A binder for this site on a pancrustacean E3 ubiquitin protein ligase had to cover two kinds of surface at once. One was helical, with aliphatic side chains set among charged ones. The other was a patch of strands and loops offering aromatic rings and backbone groups in need of hydrogen-bond partners. Every effect on binding described here was calculated from modelled structures, and neither structures nor effects were measured.

Target sequence: MEEYQSQIGEAQTLLGEKTAALERENFRLRRVQEEVAALRRRLERAQRMELAGTADEVLQEEVREYKEQLTCPSCKVKKKDAVLTKCFHVFCFDCLRTRYETRQRKCPKCNAAFGANDYHRLYLS

Starting binder, a 91-residue miniprotein: SPLYIDVEGYEIILRYDPERREYILEARDKETGNIARAYAHLNSDGYYEISVQFNDEPPRYLFRAPAEGANIKNMLRVMLLIALLYLEENQ

Predicted complex (target, then binder):
């Protein structure tokens, strides 16, 4: 009887120690998660501040390009009407679909890889 | 603060709503008075949801794009292109 009660007491102590250790790790995890969230917010603000310094020129150039270059830069025949969502480069839908189907799955402008869910039409008729 | 651009017959307004985590780009055709708006809303899954609105019509969802590593300048260029396309196709 005394031997079993001693073994139960030791197991209860070990369980308590493991529980406390788990709680400490959960607290540390929450602190790290809070730090990551704070860093992401700072990064977003810094990106917005950088953008505010250059967005004027970027958007003015896009309006001029829109009026001057309506055709896909890859085929130079069809209208620009599709986007690669990872790099935001624009082509005609047929060029992107053909490259996907023929396993030439890289952006013609920046060579970024793209998959089946990474090209979309810009306009829904 | 909003960015205002007047170029090539369009009035363009770009703003960011920090509460909604959303970029809003508005393009007004000065000749017709029509307005197209493109929205890029950052969702809880880490994607920008892209939608477009012509005048007072309901916004229409188009596609989503991963926010991590996104080239925001290129995203804004695409949002402007979408707005201009909707102006041309709907007026």

The binder's early strands lay along the target's helical surface, its sixth strand met the strand-and-loop patch, and its helix spanned both. Each mutant was made from the running best and compared with it, and all swaps refer to binder residues.

The first mutant combined F63→Q, R64→L, A65→L and L80→M, and gave a large predicted loss. Binder F63 had lain against target V83, T85, H120 and L122, with A65 beside target T85 and F88, while R64 only grazed target T85. In the binder's helix, L80 had met target L59, E62 and V63. The mutant could not be placed reliably on the target, so its contacts were unknown and no single swap could be blamed. The starting design remained the running best.

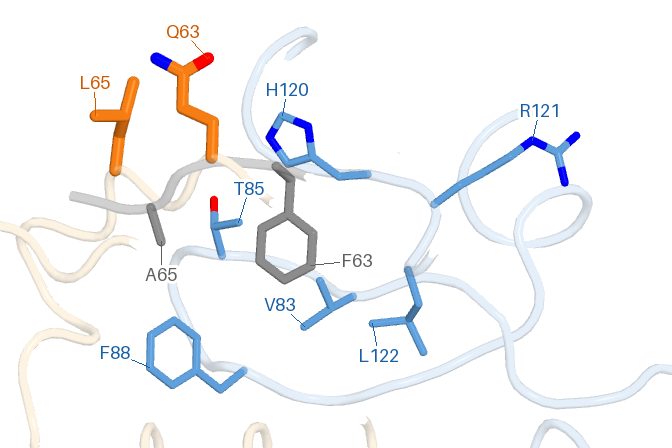
F63→Q and A65→L near target V83, T85, F88, H120 and L122, with old side chains in gray, new ones in orange and target residues in blue. In every panel, a dashed line is a polar contact in that particular model; some don't hold up in repeat predictions, and the text doesn't count them.

With I5→V and E88→D, the design was predicted to bind better. In the binder's first strand, the smaller valine kept isoleucine's contacts with target D56, L59 and Q60. Near the end of the binder's helix, aspartate stayed against target Y66 and added a hydrogen bond to it. The shorter acid may have held its carboxylate in a better position, though neither swap was tested alone. This mutant became the running best.

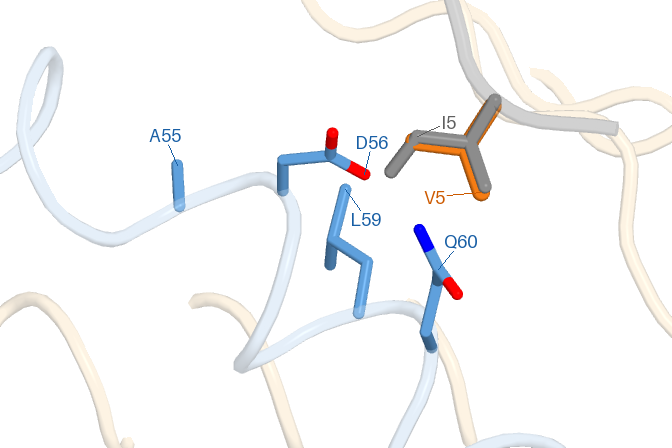
I5→V beside target A55, D56, L59 and Q60.

L84→I, on its own, brought a predicted loss and was dropped. From the binder's helix, leucine had touched target V63 and Y66, whereas isoleucine reached only Y66, and binder D88 no longer rested against that ring. The two side chains are isomers, so shape was the likely cause: isoleucine branches closer to the backbone and fills space differently.

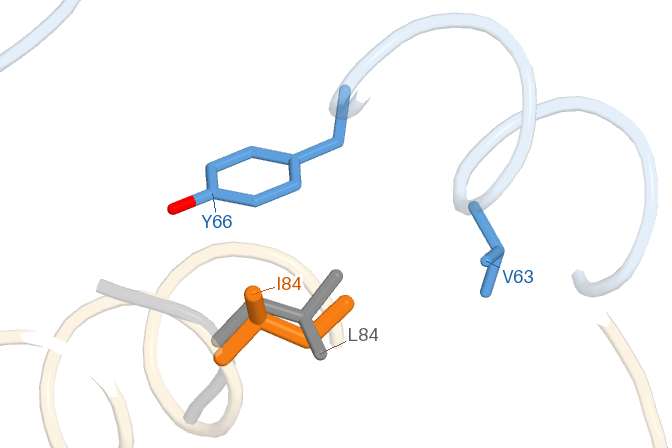
L84→I next to target V63 and Y66.

Pairing L3→E with L81→I also led to a predicted loss. Binder L3, in the first strand, had covered target A55 and D56, but glutamate found no lasting partner, perhaps repelled by the aspartate. In the binder's helix, L81 had reached target Y66, V90 and L122, while isoleucine met only E62. Both swaps gave up nonpolar contact, and neither was kept.

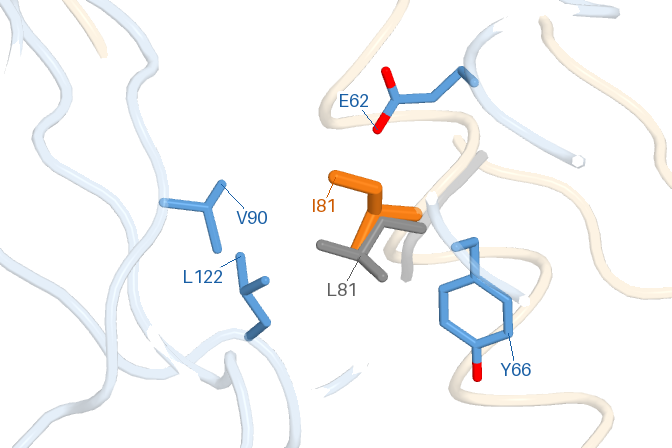
L81→I among target E62, Y66, V90 and L122.

L3→V with V7→Q left predicted binding essentially unchanged. Valine at binder position 3 still met target A55 and D56. Further along that strand, glutamine gave up the old contact with target V63 but hydrogen-bonded to the backbone of target Q60, and binder I12 picked up V63. These exchanges may have cancelled out, and the running best stood.

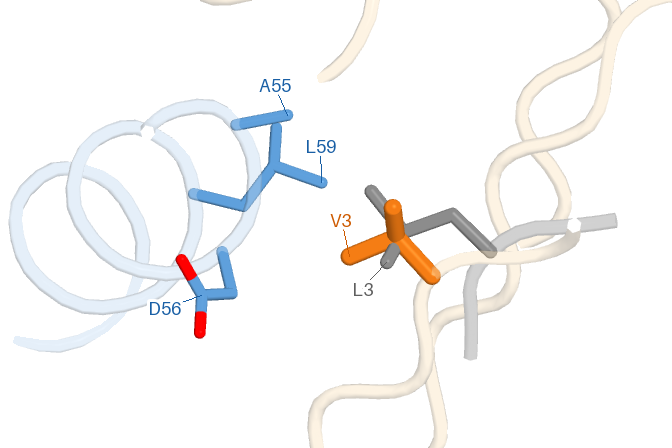
L3→V beside target A55, D56 and L59.

The mutant carrying F63→Y and L80→A was predicted to bind far worse and was discarded. Tyrosine at binder position 63 kept target V83, T85 and H120 but lost L122, possibly because its hydroxyl shifted the ring. Alanine at binder position 80 retained only target E62, losing L59 and V63. Either retreat from hydrophobic surface could have been costly.

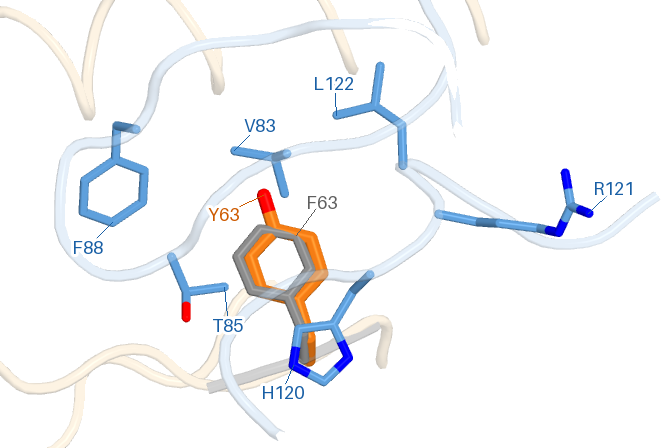
F63→Y near target V83, T85, H120 and L122.

Y10→H together with F63→I produced a large predicted loss. In the binder's second strand, Y10 had rested on target V63 and K67, but histidine only brushed V63. Isoleucine at binder position 63 kept target L122 and lost V83, T85 and H120, suggesting that a compact branched chain could not span what the flat ring had covered. The running best was unchanged.

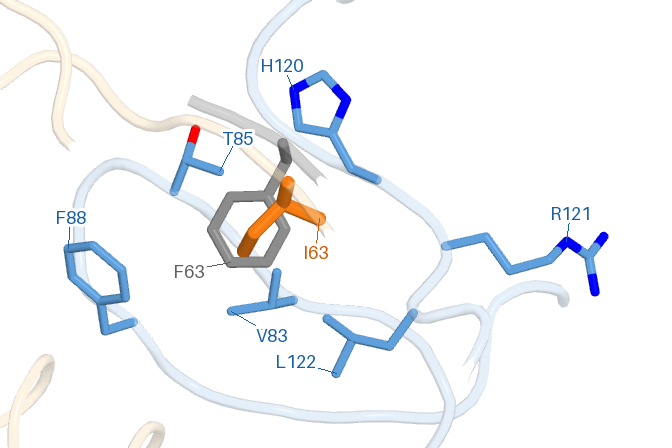
F63→I near target V83, T85, H120 and L122.

Y16→W, A65→Q, A70→L and N74→I came next, with a large predicted loss. Tryptophan in the binder's second strand added target E44 to the existing R48 contact, and leucine in a binder loop settled against target F88. However, glutamine at binder position 65 lost target T85, and isoleucine could not make the hydrogen bond from binder N74 to the backbone of target C87. The binder's sixth strand also loosened its hold on target L122 and L124. The added bulk apparently did not repay these losses, and the set was dropped.

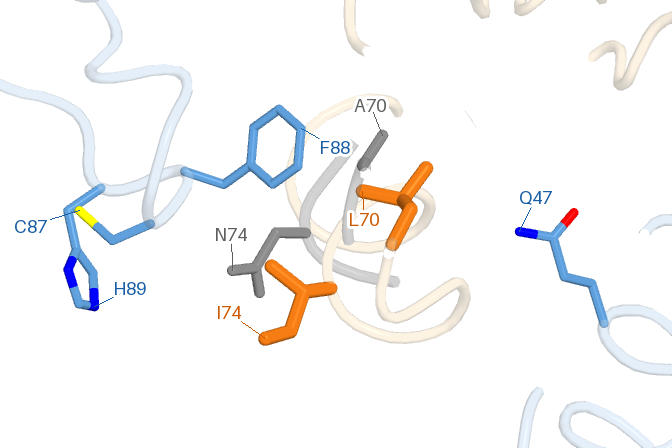
N74→I and A70→L around target C87, F88 and H89.

The single swap L85→M made no appreciable difference to predicted binding. In the binder's helix, leucine had touched target Y66 and L122, while methionine kept L122 and traded Y66 for D81. One flexible nonpolar chain seemed about as suitable as the other here, and the running best kept its leucine.

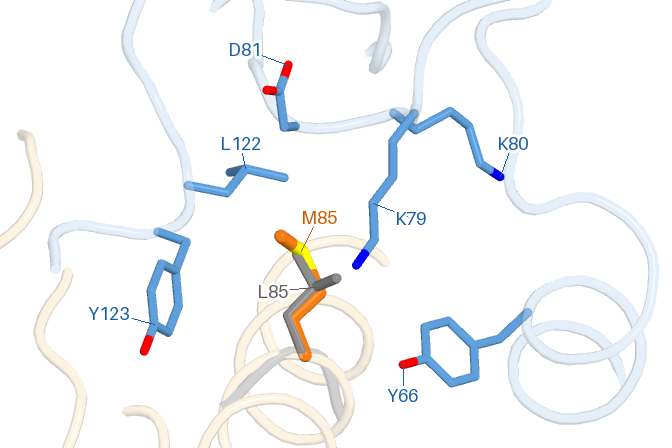
L85→M among target Y66, D81 and L122.

A mutant with L3→F, L25→F, L62→M and E89→Q was predicted to bind worse. In the binder's strands, F3 kept target A55 but lost D56, F25 made firmer contact with target L59, and M62 reached target L122 as well as L124. At the end of the binder's helix, glutamine exchanged a salt bridge to target K79 and a contact with Y123 for a hydrogen bond to the target's L124 backbone. The lost charge pair may have mattered, but the contacts did not single out a cause. None of these swaps went forward.

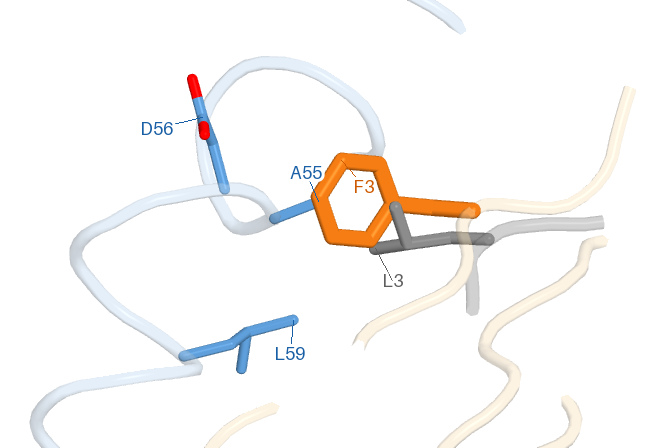
L3→F beside target A55, D56 and L59.

Combining E8→Q with L84→I resulted in a large predicted loss. In a binder loop, E8 had touched target V63 and made a backbone hydrogen bond to K67, whereas glutamine bonded to the target's R64 backbone. Binder I84 again missed target V63, and the first strand lost contacts with target D56 and Q60. Since L84→I alone had cost less, removing an acid near target R64 and K67 probably added to the damage. The mutant was set aside.

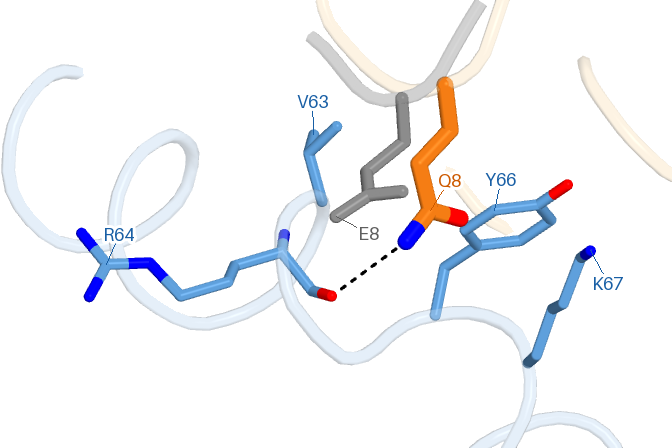
E8→Q near target V63, R64 and K67.

For L25→H, A65→I, L76→I and L80→E, the result was a large predicted loss, and the binder shifted on the target. Histidine in the binder's third strand lost leucine's faint contact with target L59, while I65 kept target T85 and F88. In the binder's helix, position 76 moved from target L51 to V58, and E80 held only V63. Placing an acid between target L59 and the acidic E62 was a plausible cause, though it was not isolated. The running best stayed as it was.

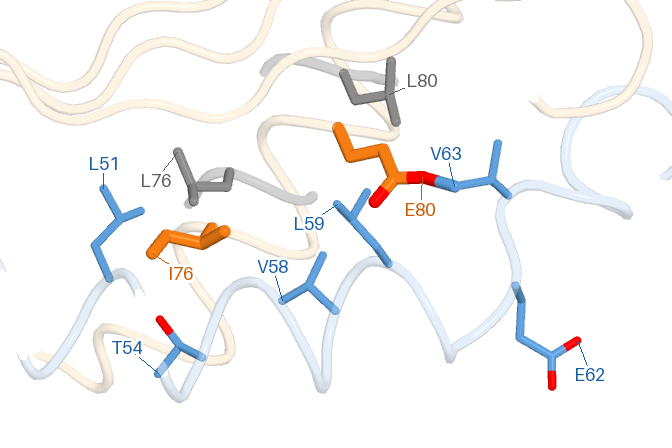
L80→E and L76→I facing target L51, V58, L59, E62 and V63.

V7→Q, Y16→V, L81→F and L85→M together yielded a predicted gain. In the binder's strands, Q7 kept target Q60 and left V63 to binder I12, while V16 had less contact with target R48 than tyrosine had. In the binder's helix, F81 stayed on target Y66 and exchanged V90 and L122 for K80. Binder M85 traded target L122 for L124 and added a backbone hydrogen bond to Y66, and binder R60 now bonded to the backbone of target Y123 and S125.

L85→M alone and a mutant containing V7→Q had both been neutral, so an aromatic neighbour for target Y66 was an attractive explanation. Still, the swaps may have worked only in combination, and all four entered the new running best.

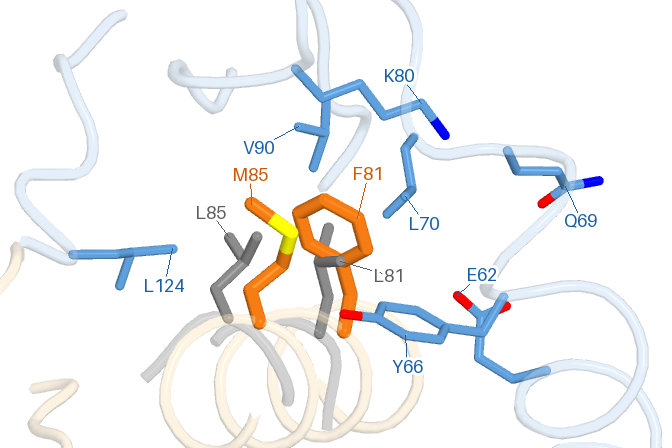
L81→F and L85→M around target Y66, K80, V90 and L124.

M75→L alone was predicted to bind better and was carried forward. Both side chains lay against target F88 from the early part of the binder's helix. Binder A70 gained contact with the same ring, while binder V78 lost target V90. The contacts explained little, although the less flexible leucine may have made a better-ordered seat for the ring.

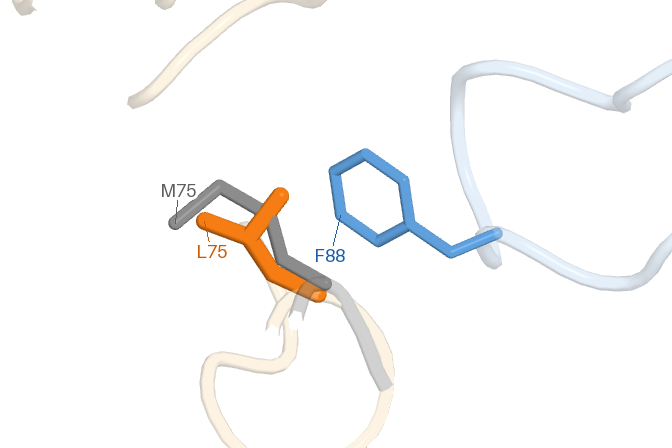
M75→L against target F88.

A large predicted loss followed Y10→F and R60→Q. Binder Y10 was by then only lightly engaged, and phenylalanine merely skimmed target V63. The clearer change lay in the binder's sixth strand, where R60 had hydrogen-bonded to the backbone of target Y123 and S125 and glutamine made no stable contact. Arginine's reach and positive charge probably suited this end of the target chain. Neither swap was retained.

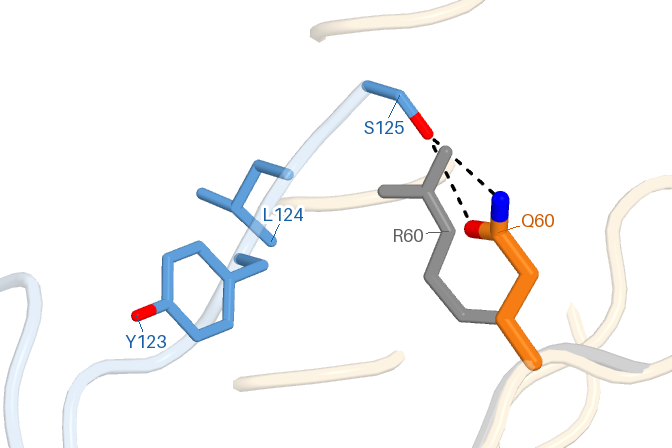
R60→Q near target Y123, L124 and S125.

The set L3→Y, L75→V, R77→A and L84→M gave a predicted loss and was not adopted. Binder Y3 added target A52 to A55, and binder M84 added target V63 while keeping Y66. Binder V75 still met target F88, but A77 lost target V58 and kept only E62. Shortening these two helix side chains, and removing a positive charge beside target E62, may have outweighed the new contacts.

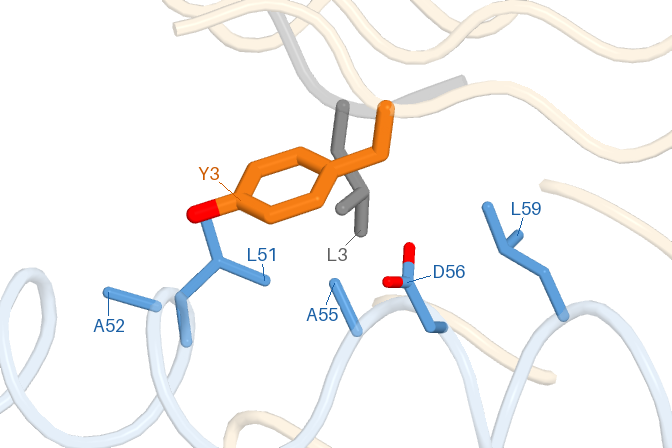
L3→Y beside target A52, A55 and D56.

With L75→M and Y86→V, the binder was predicted to bind worse, so the running best held. Methionine still touched target F88, but binder A70 lost that ring, mirroring the earlier change at position 75. Valine in the binder's helix kept tyrosine's contact with target L124, while binder R60 moved its backbone bond from target S125 to L124. Undoing a favorable swap could have accounted for the result, leaving the effect of Y86→V uncertain.

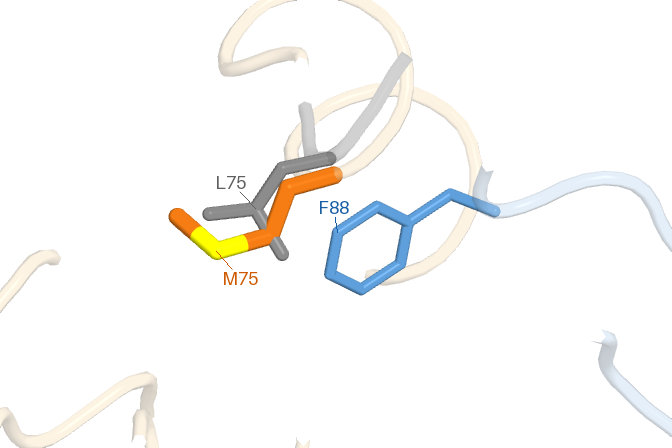
L75→M against target F88.

R60→E, I72→L, R77→H and Y86→D caused a large predicted loss and were left behind. Binder E60 hydrogen-bonded to target S125 but lost arginine's bonds to the target backbone. In the binder's helix, L72 lost target L51, and D86 had little hold on target L124, although H77 kept target V58 and E62 and hydrogen-bonded to the latter. New acids near the target's chain end, where backbone carbonyls favor donors, were likely a poor match.

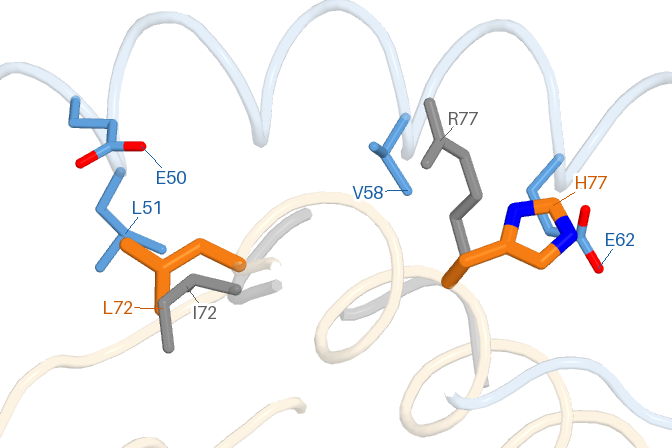
R77→H and I72→L facing target E50, L51, V58 and E62.

The best design overall was therefore the one that gained M75→L, on top of I5→V, E88→D, V7→Q, Y16→V, L81→F and L85→M. It was predicted to bind far better than the start, with a confidently modelled interface.

Final binder: SPLYVDQEGYEIILRVDPERREYILEARDKETGNIARAYAHLNSDGYYEISVQFNDEPPRYLFRAPAEGANIKNLLRVMLFIALMYLDENQ

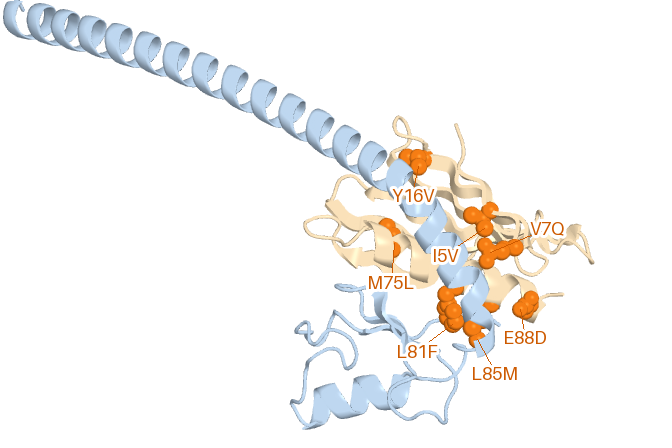
The whole final complex, with the target in pale blue, the binder in pale orange and side chains that differ from the start as orange spheres.

For this target, the predictions favored nonpolar side chains of particular shapes, supported by well-placed hydrogen bonds. Single swaps gave the firmest evidence: leucine over methionine at binder position 75, against target F88, and leucine over isoleucine at binder position 84, against target Y66. That tyrosine was also served by binder F81, M85 and the hydrogen-bonding D88, each adopted as part of a group.

The predictions also favored keeping binder F63 on the patch around target V83, T85, H120 and L122, and binder L80 on target L59, E62 and V63. The preferred polar residues were binder R60 for the target's terminal backbone, N74 for the target's C87 backbone and E8 near target R64 and K67. Every mutant that replaced one of these five had a large predicted loss, though always with other swaps present.

Binder positions 5, 7 and 16 tolerated smaller or more polar side chains. The changes to avoid, by these predictions, were isoleucine at binder positions 81 and 84, acids facing the target's acidic helix residues or its chain end, and extra bulk gained at the cost of an existing hydrogen bond or salt bridge.